The surface this nanobody covers is a hydrophobic pocket and its rim of loops, on the FKBP-type domain of FkpA, a peptidyl-prolyl cis-trans isomerase from Escherichia coli O6:H1. All structures and binding outcomes here are predicted, not measured.

Target sequence: SDTVVVNYKGTLIDGKEFDNSYTRGEPLSFRLDGVIPGWTEGLKNIKKGGKIKLVIPPELAYGKAGVPGIPPNSTLVFDVELLDVK

Starting nanobody: DVQLVESGGGLVQPGGSLRLSCAASGFTFSTYNMGWFRQAPGKEREFIGAINWLNDYTFYAVSVKGRFTISRDNSKNTLYLQMNSLRPEDTAVYYCAATLSGLRRSPYYYDYWGQGTLVTVSS

Structure prediction before any mutation:
Amino acid sequence: SDTVVVNYKGTLIDGKEFDNSYTRGEPLSFRLDGVIPGWTEGLKNIKKGGKIKLVIPPELAYGKAGVPGIPPNSTLVFDVELLDVK
Amino acid sequence: DVQLVESGGGLVQPGGSLRLSCAASGFTFSTYNMGWFRQAPGKEREFIGAINWLNDYTFYAVSVKGRFTISRDNSKNTLYLQMNSLRPEDTAVYYCAATLSGLRRSPYYYDYWGQGTLVTVSS
Repeated sequence: SDTVVVNYKGTLIDGKEFDNSYTRGEPLSFRLDGVIPGWTEGLKNIKKGGKIKLVIPPELAYGKAGVPGIPPNSTLVFDVELLDVK
Repeated sequence: DVQLVESGGGLVQPGGSLRLSCAASGFTFSTYNMGWFRQAPGKEREFIGAINWLNDYTFYAVSVKGRFTISRDNSKNTLYLQMNSLRPEDTAVYYCAATLSGLRRSPYYYDYWGQGTLVTVSS
């Protein structure tokens, strides 16, 4: 499975941020098979250097589960910049 | 080396209060989401609640909502759990945990874990 290196900002549908790699100060790396399905699917067709906005329904994110900063049944909005694929 | 060290556990009477602390070192505390879990004897580990690194939004399990409060102090690299109105069923070993991102497919996966502190609620 591919590993992606990204900058991203994640918000709830109302604009409240729950994560932001730019504020954190560094890009993050993820295995595509280890992230929420909305990311796995959404990043299939983007190339290195590309940018995409993902609007991910709860069933492709965390559904009814509670995670830090993301209430149950949340739609998530991400702005993602793909820096590298390894 | 990453360390999470819980403290503040002990014996408390039903209806009492207790404040747990989790001292963190070896990573950039202010950019990690933090959570509290507990494990009672003979039971699986239970999620209690968590606090988001960026917006301090907290989320609690139904079993503790309204009784427990999570907070953090980034200047001291410390996570807190204020437990009020304690009940015998709150008896457990309490663990703090840290995770860098909420994007992982497994929602209760955490990168780092403490060794735990025992809380006993009994007359």

Numbering runs sequentially along each chain rather than by an antibody scheme. At the start, the binder's CDR3 loop places Leu103 in the pocket, while CDR1 and CDR2 cover the rim around target Phe18, Arg24 and Pro68. Each variant is made from, and compared with, the best design so far.

## L103F

Q: Binder Leu103 sits among target Tyr8, Phe30, Trp39 and Phe78. What does the aromatic swap L103F do?

A: The modelled interaction is about unchanged, and leucine stays. Phenylalanine keeps the backbone hydrogen bonds to target Ile36 and Tyr62 and adds packing against Leu28, Val35 and Ile36. The pocket seems to accept either hydrophobic side chain.

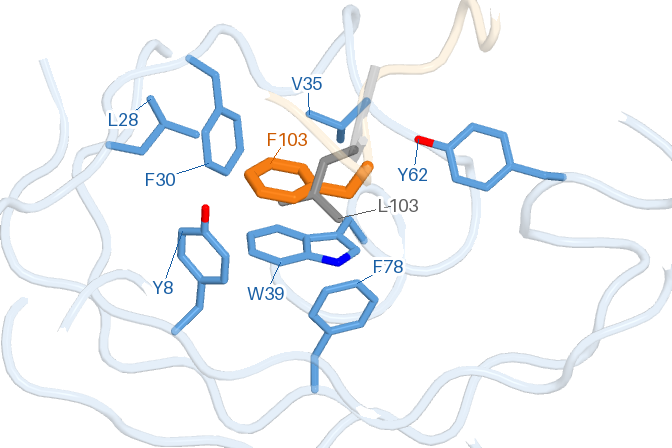
L103F near target Tyr8, Phe30, Trp39 and Phe78, with the old side chain gray, the new one orange and target residues blue. In every panel, a dashed line is a polar contact in that particular model; some don't hold up in repeat predictions, and the text doesn't count them.

## R104H

Q: Binder Arg104 hydrogen-bonds to target Tyr62 through its backbone. Does R104H matter?

A: The variant is predicted to bind better, and the swap is kept. Histidine makes the same backbone bond. Binder Arg105 gains a hydrogen bond to the backbone of target Asp33, while binder Thr31 loses its packing against target Arg24. The benefit may be indirect, through how the loop sits.

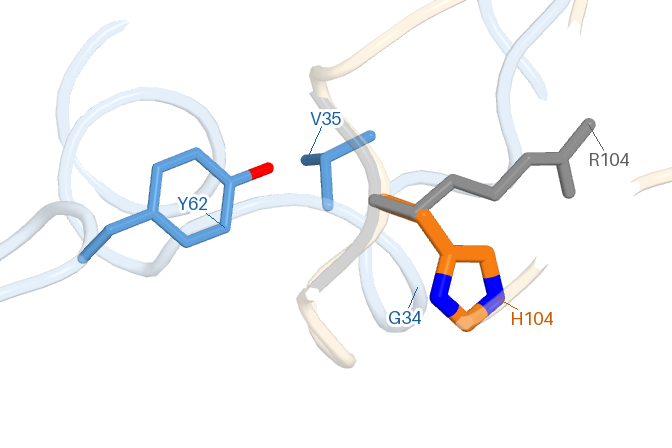
R104H beside target Gly34, Val35 and Tyr62.

## S101G and R105S

Q: Binder Ser101 touches target Phe30, and binder Arg105 hydrogen-bonds to target Asp33, Gly34, Val35 and Thr40. How does S101G with R105S fare?

A: The modelled interaction gets much weaker, with no reliable placement of the binder, so neither swap is kept. Serine probably cannot span arginine's hydrogen-bond network, and glycine may loosen the loop.

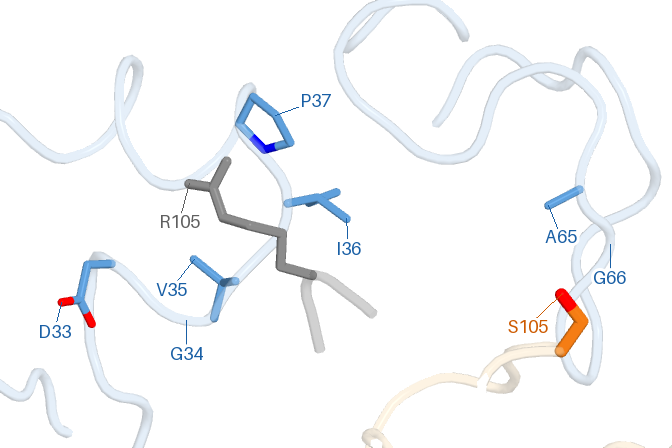
R105S, laid onto the earlier design's pose, near target Asp33, Gly34 and Val35.

## F59L and L100H

Q: Binder Phe59 rests on target Gly66 and Pro72, and binder Leu100 on target Arg24 and Leu28. What follows from F59L with L100H?

A: This pair is predicted to bind far worse and is dropped. The binder's position becomes uncertain. Losing the flat ring at 59, putting a polar ring at 100, or both could be responsible.

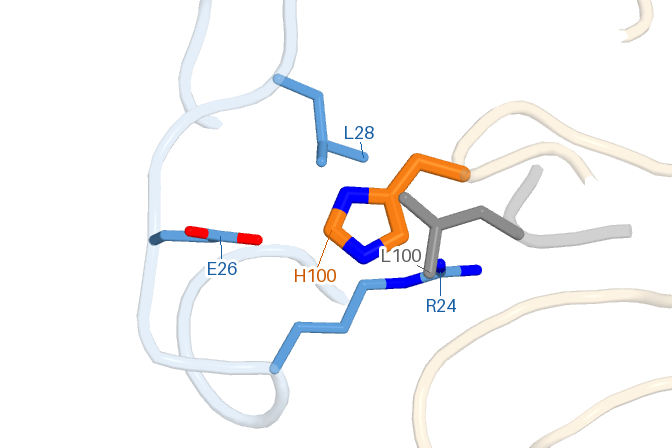
L100H with target Arg24, Glu26 and Leu28.

## F59Q and L100D

Q: What if F59Q and L100D make those same contacts, at target Gly66, Pro72, Arg24 and Leu28, polar?

A: The modelled interaction gets weaker, so binder Phe59 and Leu100 remain. Glutamine hydrogen-bonds to the backbone of target Ala65 and Val67. Aspartate keeps the backbone bond to target Arg24, but loses leucine's packing and forms no salt bridge. The new polar bonds apparently do not repay the lost hydrophobic contact.

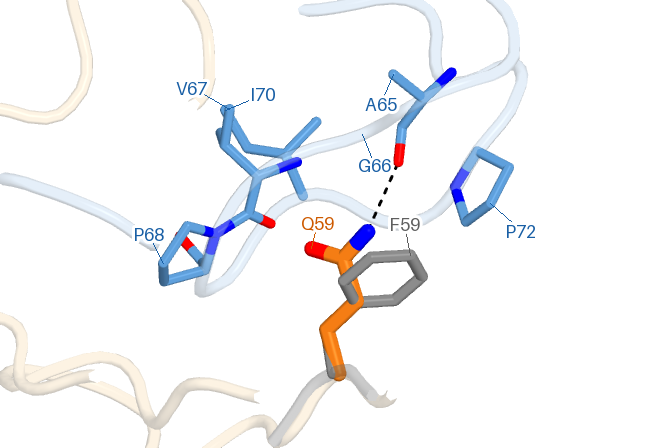
F59Q beside target Ala65, Gly66, Val67 and Pro72.

## N52V

Q: Binder Asn52 lies against target Phe18, Pro68 and Gly69, hydrogen-bonding to the backbone of Phe18 and Pro68. What is the effect of N52V?

A: The nanobody is predicted to bind far worse, and asparagine stays. No dependable arrangement of the complex emerges. Valine cannot make side-chain hydrogen bonds, and its branched shape may fit poorly between these loops.

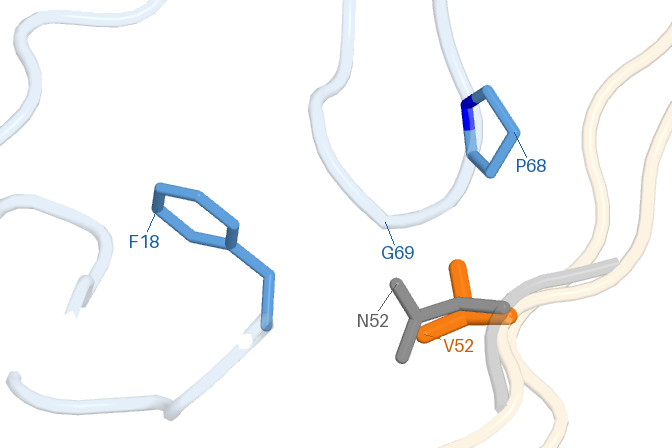
N52V, laid onto the earlier design's pose, with target Phe18, Pro68 and Gly69.

## N33D and G102R

Q: Binder Asn33 touches target Pro68, and the backbone of binder Gly102 bonds to target Tyr62. What happens with N33D and G102R?

A: The modelled interaction weakens, and both swaps are discarded. Arginine reaches target Phe18, Pro68 and Ile70 and bonds to the Pro68 backbone. Meanwhile binder Asp33 only grazes that proline, and binder Asn52 loses hold of it. The long arginine may displace its neighbours, though the new charge at 33 could also contribute.

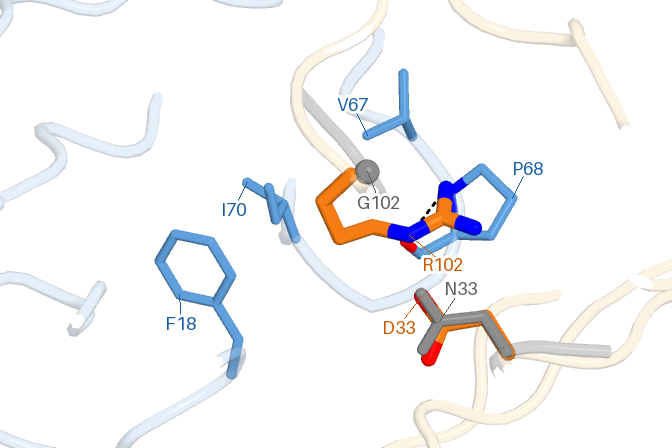
G102R and N33D around target Phe18, Val67, Pro68 and Ile70.

## W53Y and G102T

Q: Binder Trp53 hydrogen-bonds to target Asp19 and leans on Thr23 and Arg24, while binder Gly102 offers only its backbone bond. What do W53Y and G102T bring?

A: Together they are predicted to bind better, and both carry forward. Threonine keeps the bond to target Tyr62 and adds packing against Val67 and Pro68, while tyrosine only skims the target. Binder Asp56 gains a salt bridge to target Lys16, and binder Phe47 and Tyr57 gain packing, although Asn52 loses its hydrogen bonds. Threonine may fill a small gap, but neither swap is tested alone.

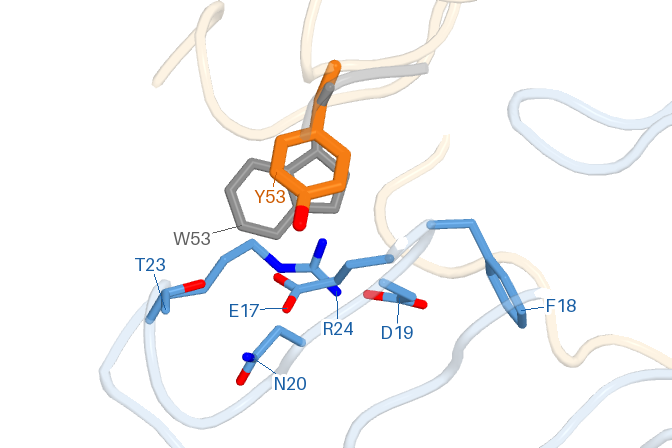
W53Y near target Asp19, Thr23 and Arg24.

## N52H

Q: Binder Asn52 now simply nestles against target Pro68 and Gly69. How does N52H compare?

A: The modelled interaction gets much weaker, so the swap is rejected. Histidine bonds to the backbone of target Phe18, and binder Tyr53 gains hydrogen bonds. However, the salt bridge to target Lys16 disappears, as does packing on target Pro68 from binder positions 33 and 52. Taken with valine, this suggests that the site suits asparagine's particular size and shape.

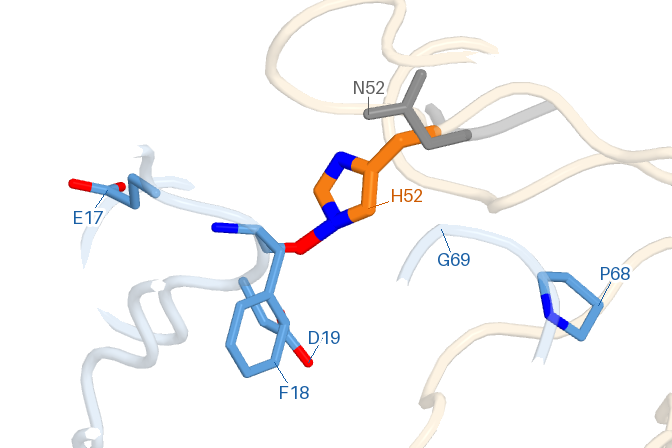
N52H with target Phe18, Pro68 and Gly69.

## T102G and H104R

Q: Binder Thr102 contacts target Val67 and Pro68, and both it and binder His104 make backbone bonds to target Tyr62. What if T102G and H104R restore the starting residues?

A: The variant is predicted to bind far worse and cannot be placed reliably, so Thr102 and His104 stay. It differs from the start only by W53Y, which suggests that tyrosine alone does not account for the gains so far.

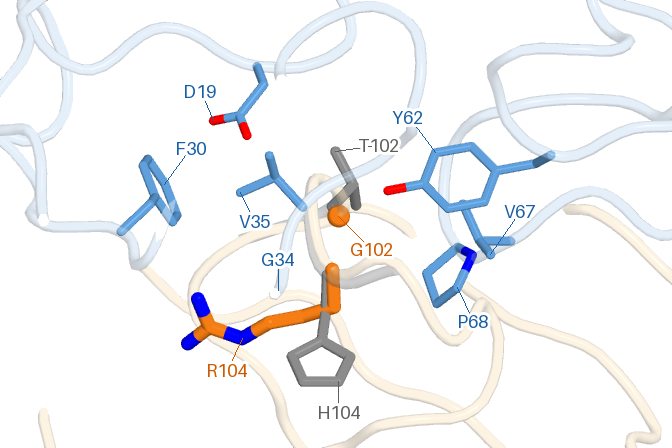
T102G and H104R near target Tyr62, Val67 and Pro68.

## Y53R and L100E

Q: Binder Tyr53 brushes target Glu17 through Asn20 and Arg24, and binder Leu100 lies on target Arg24 and Leu28. What do the charged swaps Y53R and L100E do?

A: They make the modelled interaction much weaker, leave the docking unresolved and are not kept. Arginine may be repelled by target Arg24, and glutamate may forfeit leucine's packing as aspartate does.

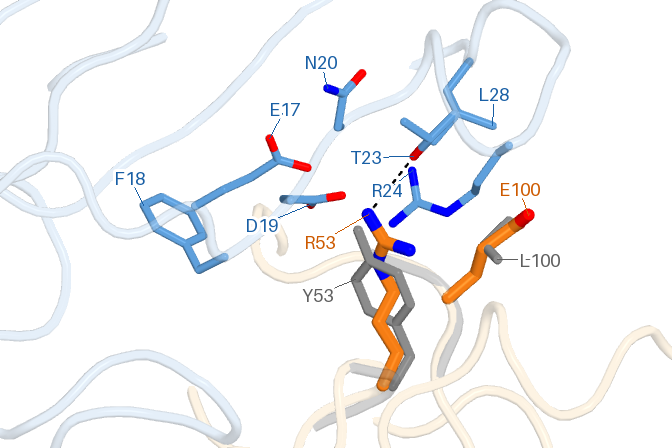
Y53R and L100E with target Asp19, Arg24 and Leu28.

## T102Y

Q: Binder Thr102 fits against target Val67 and Pro68. What does the larger side chain of T102Y change?

A: The design is predicted to bind far worse, and threonine remains. Tyrosine touches the same partners, but binder Asn33, Phe47 and Asn52 lose packing on target Pro68, Gly66 and Gly69, respectively. As with arginine here, bulk seems to disturb the neighbours' grip on this loop.

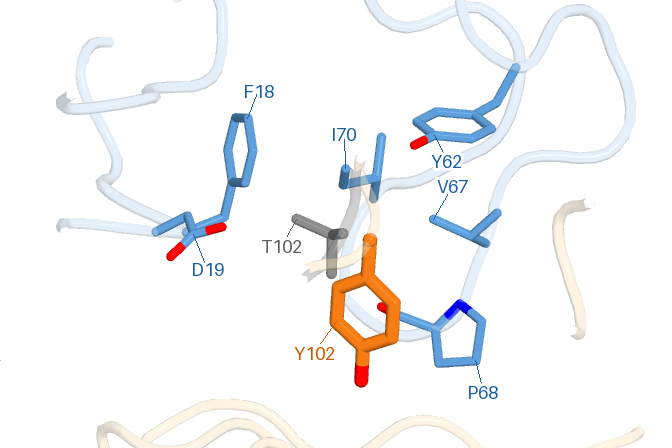
T102Y beside target Tyr62, Val67 and Pro68.

## L103K and Y110F

Q: Binder Leu103 occupies the aromatic pocket, and binder Tyr110 has only glancing contact with target Pro68. How does L103K with Y110F turn out?

A: The modelled interaction becomes much weaker, with no trustworthy binding geometry, and the pair is set aside. Burying lysine's charge in a hydrophobic pocket is the likelier cause, though Y110F cannot be excluded.

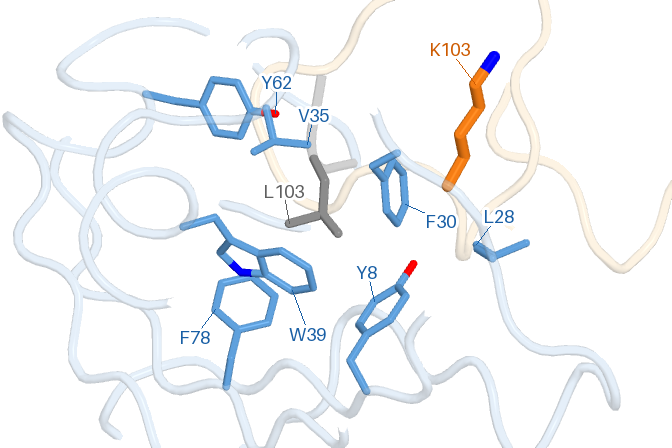
L103K, laid onto the earlier design's pose, among target Tyr8, Phe30, Trp39 and Phe78.

## T99I and S106D

Q: Binder Thr99 has no lasting contact with the target, and binder Ser106 just reaches target Tyr62. What comes of T99I with S106D?

A: This variant is predicted to bind better and becomes the best design so far. Neither new residue touches the target consistently, so contacts do not explain the gain. An effect on the shape of CDR3 is possible.

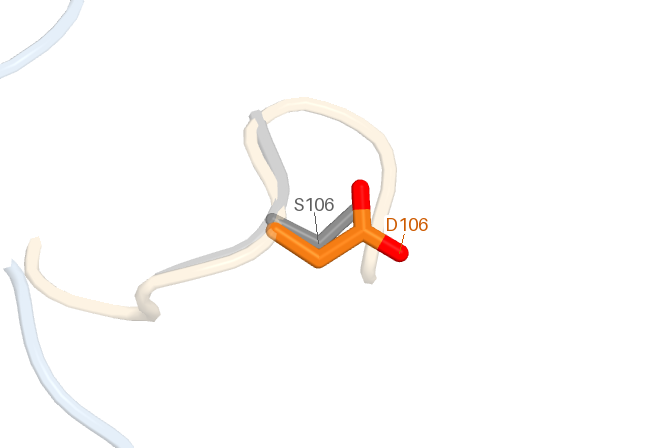
S106D, with no target residue close enough to be drawn.

## N33R and S101Y

Q: Binder Asn33 rests on target Pro68, while binder Ser101 lightly meets target Tyr8, Asp19, Arg24 and Leu28. What results from N33R and S101Y?

A: The modelled interaction gets much weaker, and neither is adopted. Arginine still touches target Pro68, and tyrosine reaches target Leu28 and Phe30. Binder Asn52 and Tyr53 gain hydrogen bonds, but binder Phe47, Tyr57 and Phe59 lose packing on target Gly66 or Pro68. The added bulk may lift them off that loop.

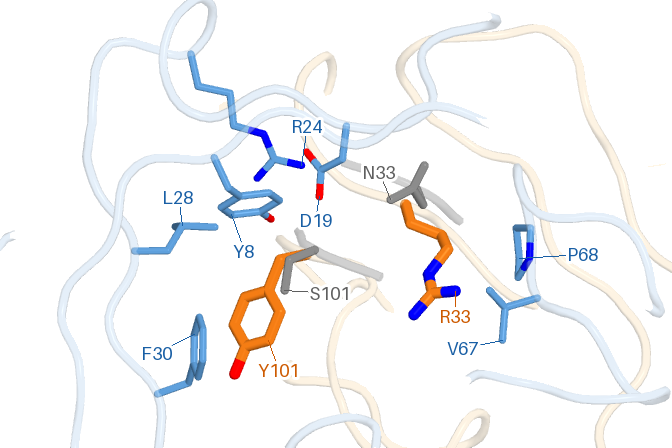
S101Y and N33R near target Leu28, Phe30 and Pro68.

## Y57I and R105L

Q: Binder Tyr57 lies along target Pro68 through Pro71, and binder Arg105 bonds to target Asp33 through Val35 and Thr40. Where do Y57I and R105L lead?

A: The nanobody is predicted to bind far worse, and both swaps are dropped. It shifts on the target: isoleucine meets target Leu12, Lys16 and Pro71, while leucine touches only target Gly34, without hydrogen bonds. Losing anchors on both sides of the pocket probably lets it slide.

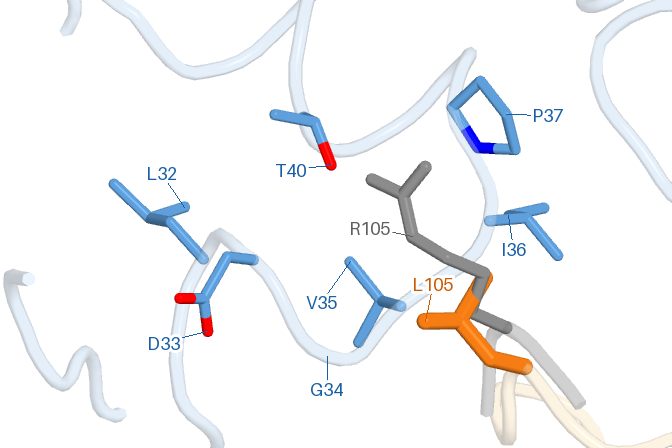
R105L beside target Asp33, Gly34, Val35 and Thr40.

## The resulting design

The overall best design carries W53Y, T99I, G102T, R104H and S106D. It is predicted to bind far better than the start, and its interface is modelled with confidence.

Final sequence: DVQLVESGGGLVQPGGSLRLSCAASGFTFSTYNMGWFRQAPGKEREFIGAINYLNDYTFYAVSVKGRFTISRDNSKNTLYLQMNSLRPEDTAVYYCAAILSTLHRDPYYYDYWGQGTLVTVSS

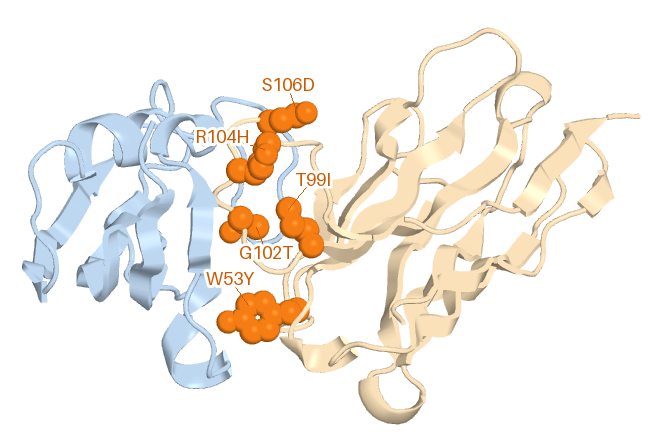
The whole final complex, with the target pale blue, the binder pale orange and side chains that differ from the start as orange spheres.

## What this target wants

The predictions favor a hydrophobic side chain, leucine or phenylalanine, at binder position 103, among target Tyr8, Trp39 and Phe78. Backbone hydrogen bonds to target Ile36 and Tyr62 hold this stretch in place. Beside it in the binder, they favor compact threonine at 102, histidine at 104 and arginine at 105, which reaches the target backbone at Asp33 through Val35. Binder Ile99 and Asp106 are favored as a pair, without steady contact.

On the rim, the models favor close packing along target Gly66 through Pro72, supplied by binder Asn33, Asn52 and the aromatic Phe47, Tyr57 and Phe59. Binder Tyr53 and Leu100 cover target Arg24, and binder Asp56 pairs with target Lys16. Evidence for binder positions 33, 53, 57, 59, 100 and 105 comes only from paired swaps, and positions 47 and 56 are untested.

The predictions argue most directly against valine or histidine at binder position 52 and tyrosine at 102, and more tentatively against charge at 100 or 103. Added hydrogen bonds do not bring better predicted binding when packing on the target's proline-rich loop is given up for them.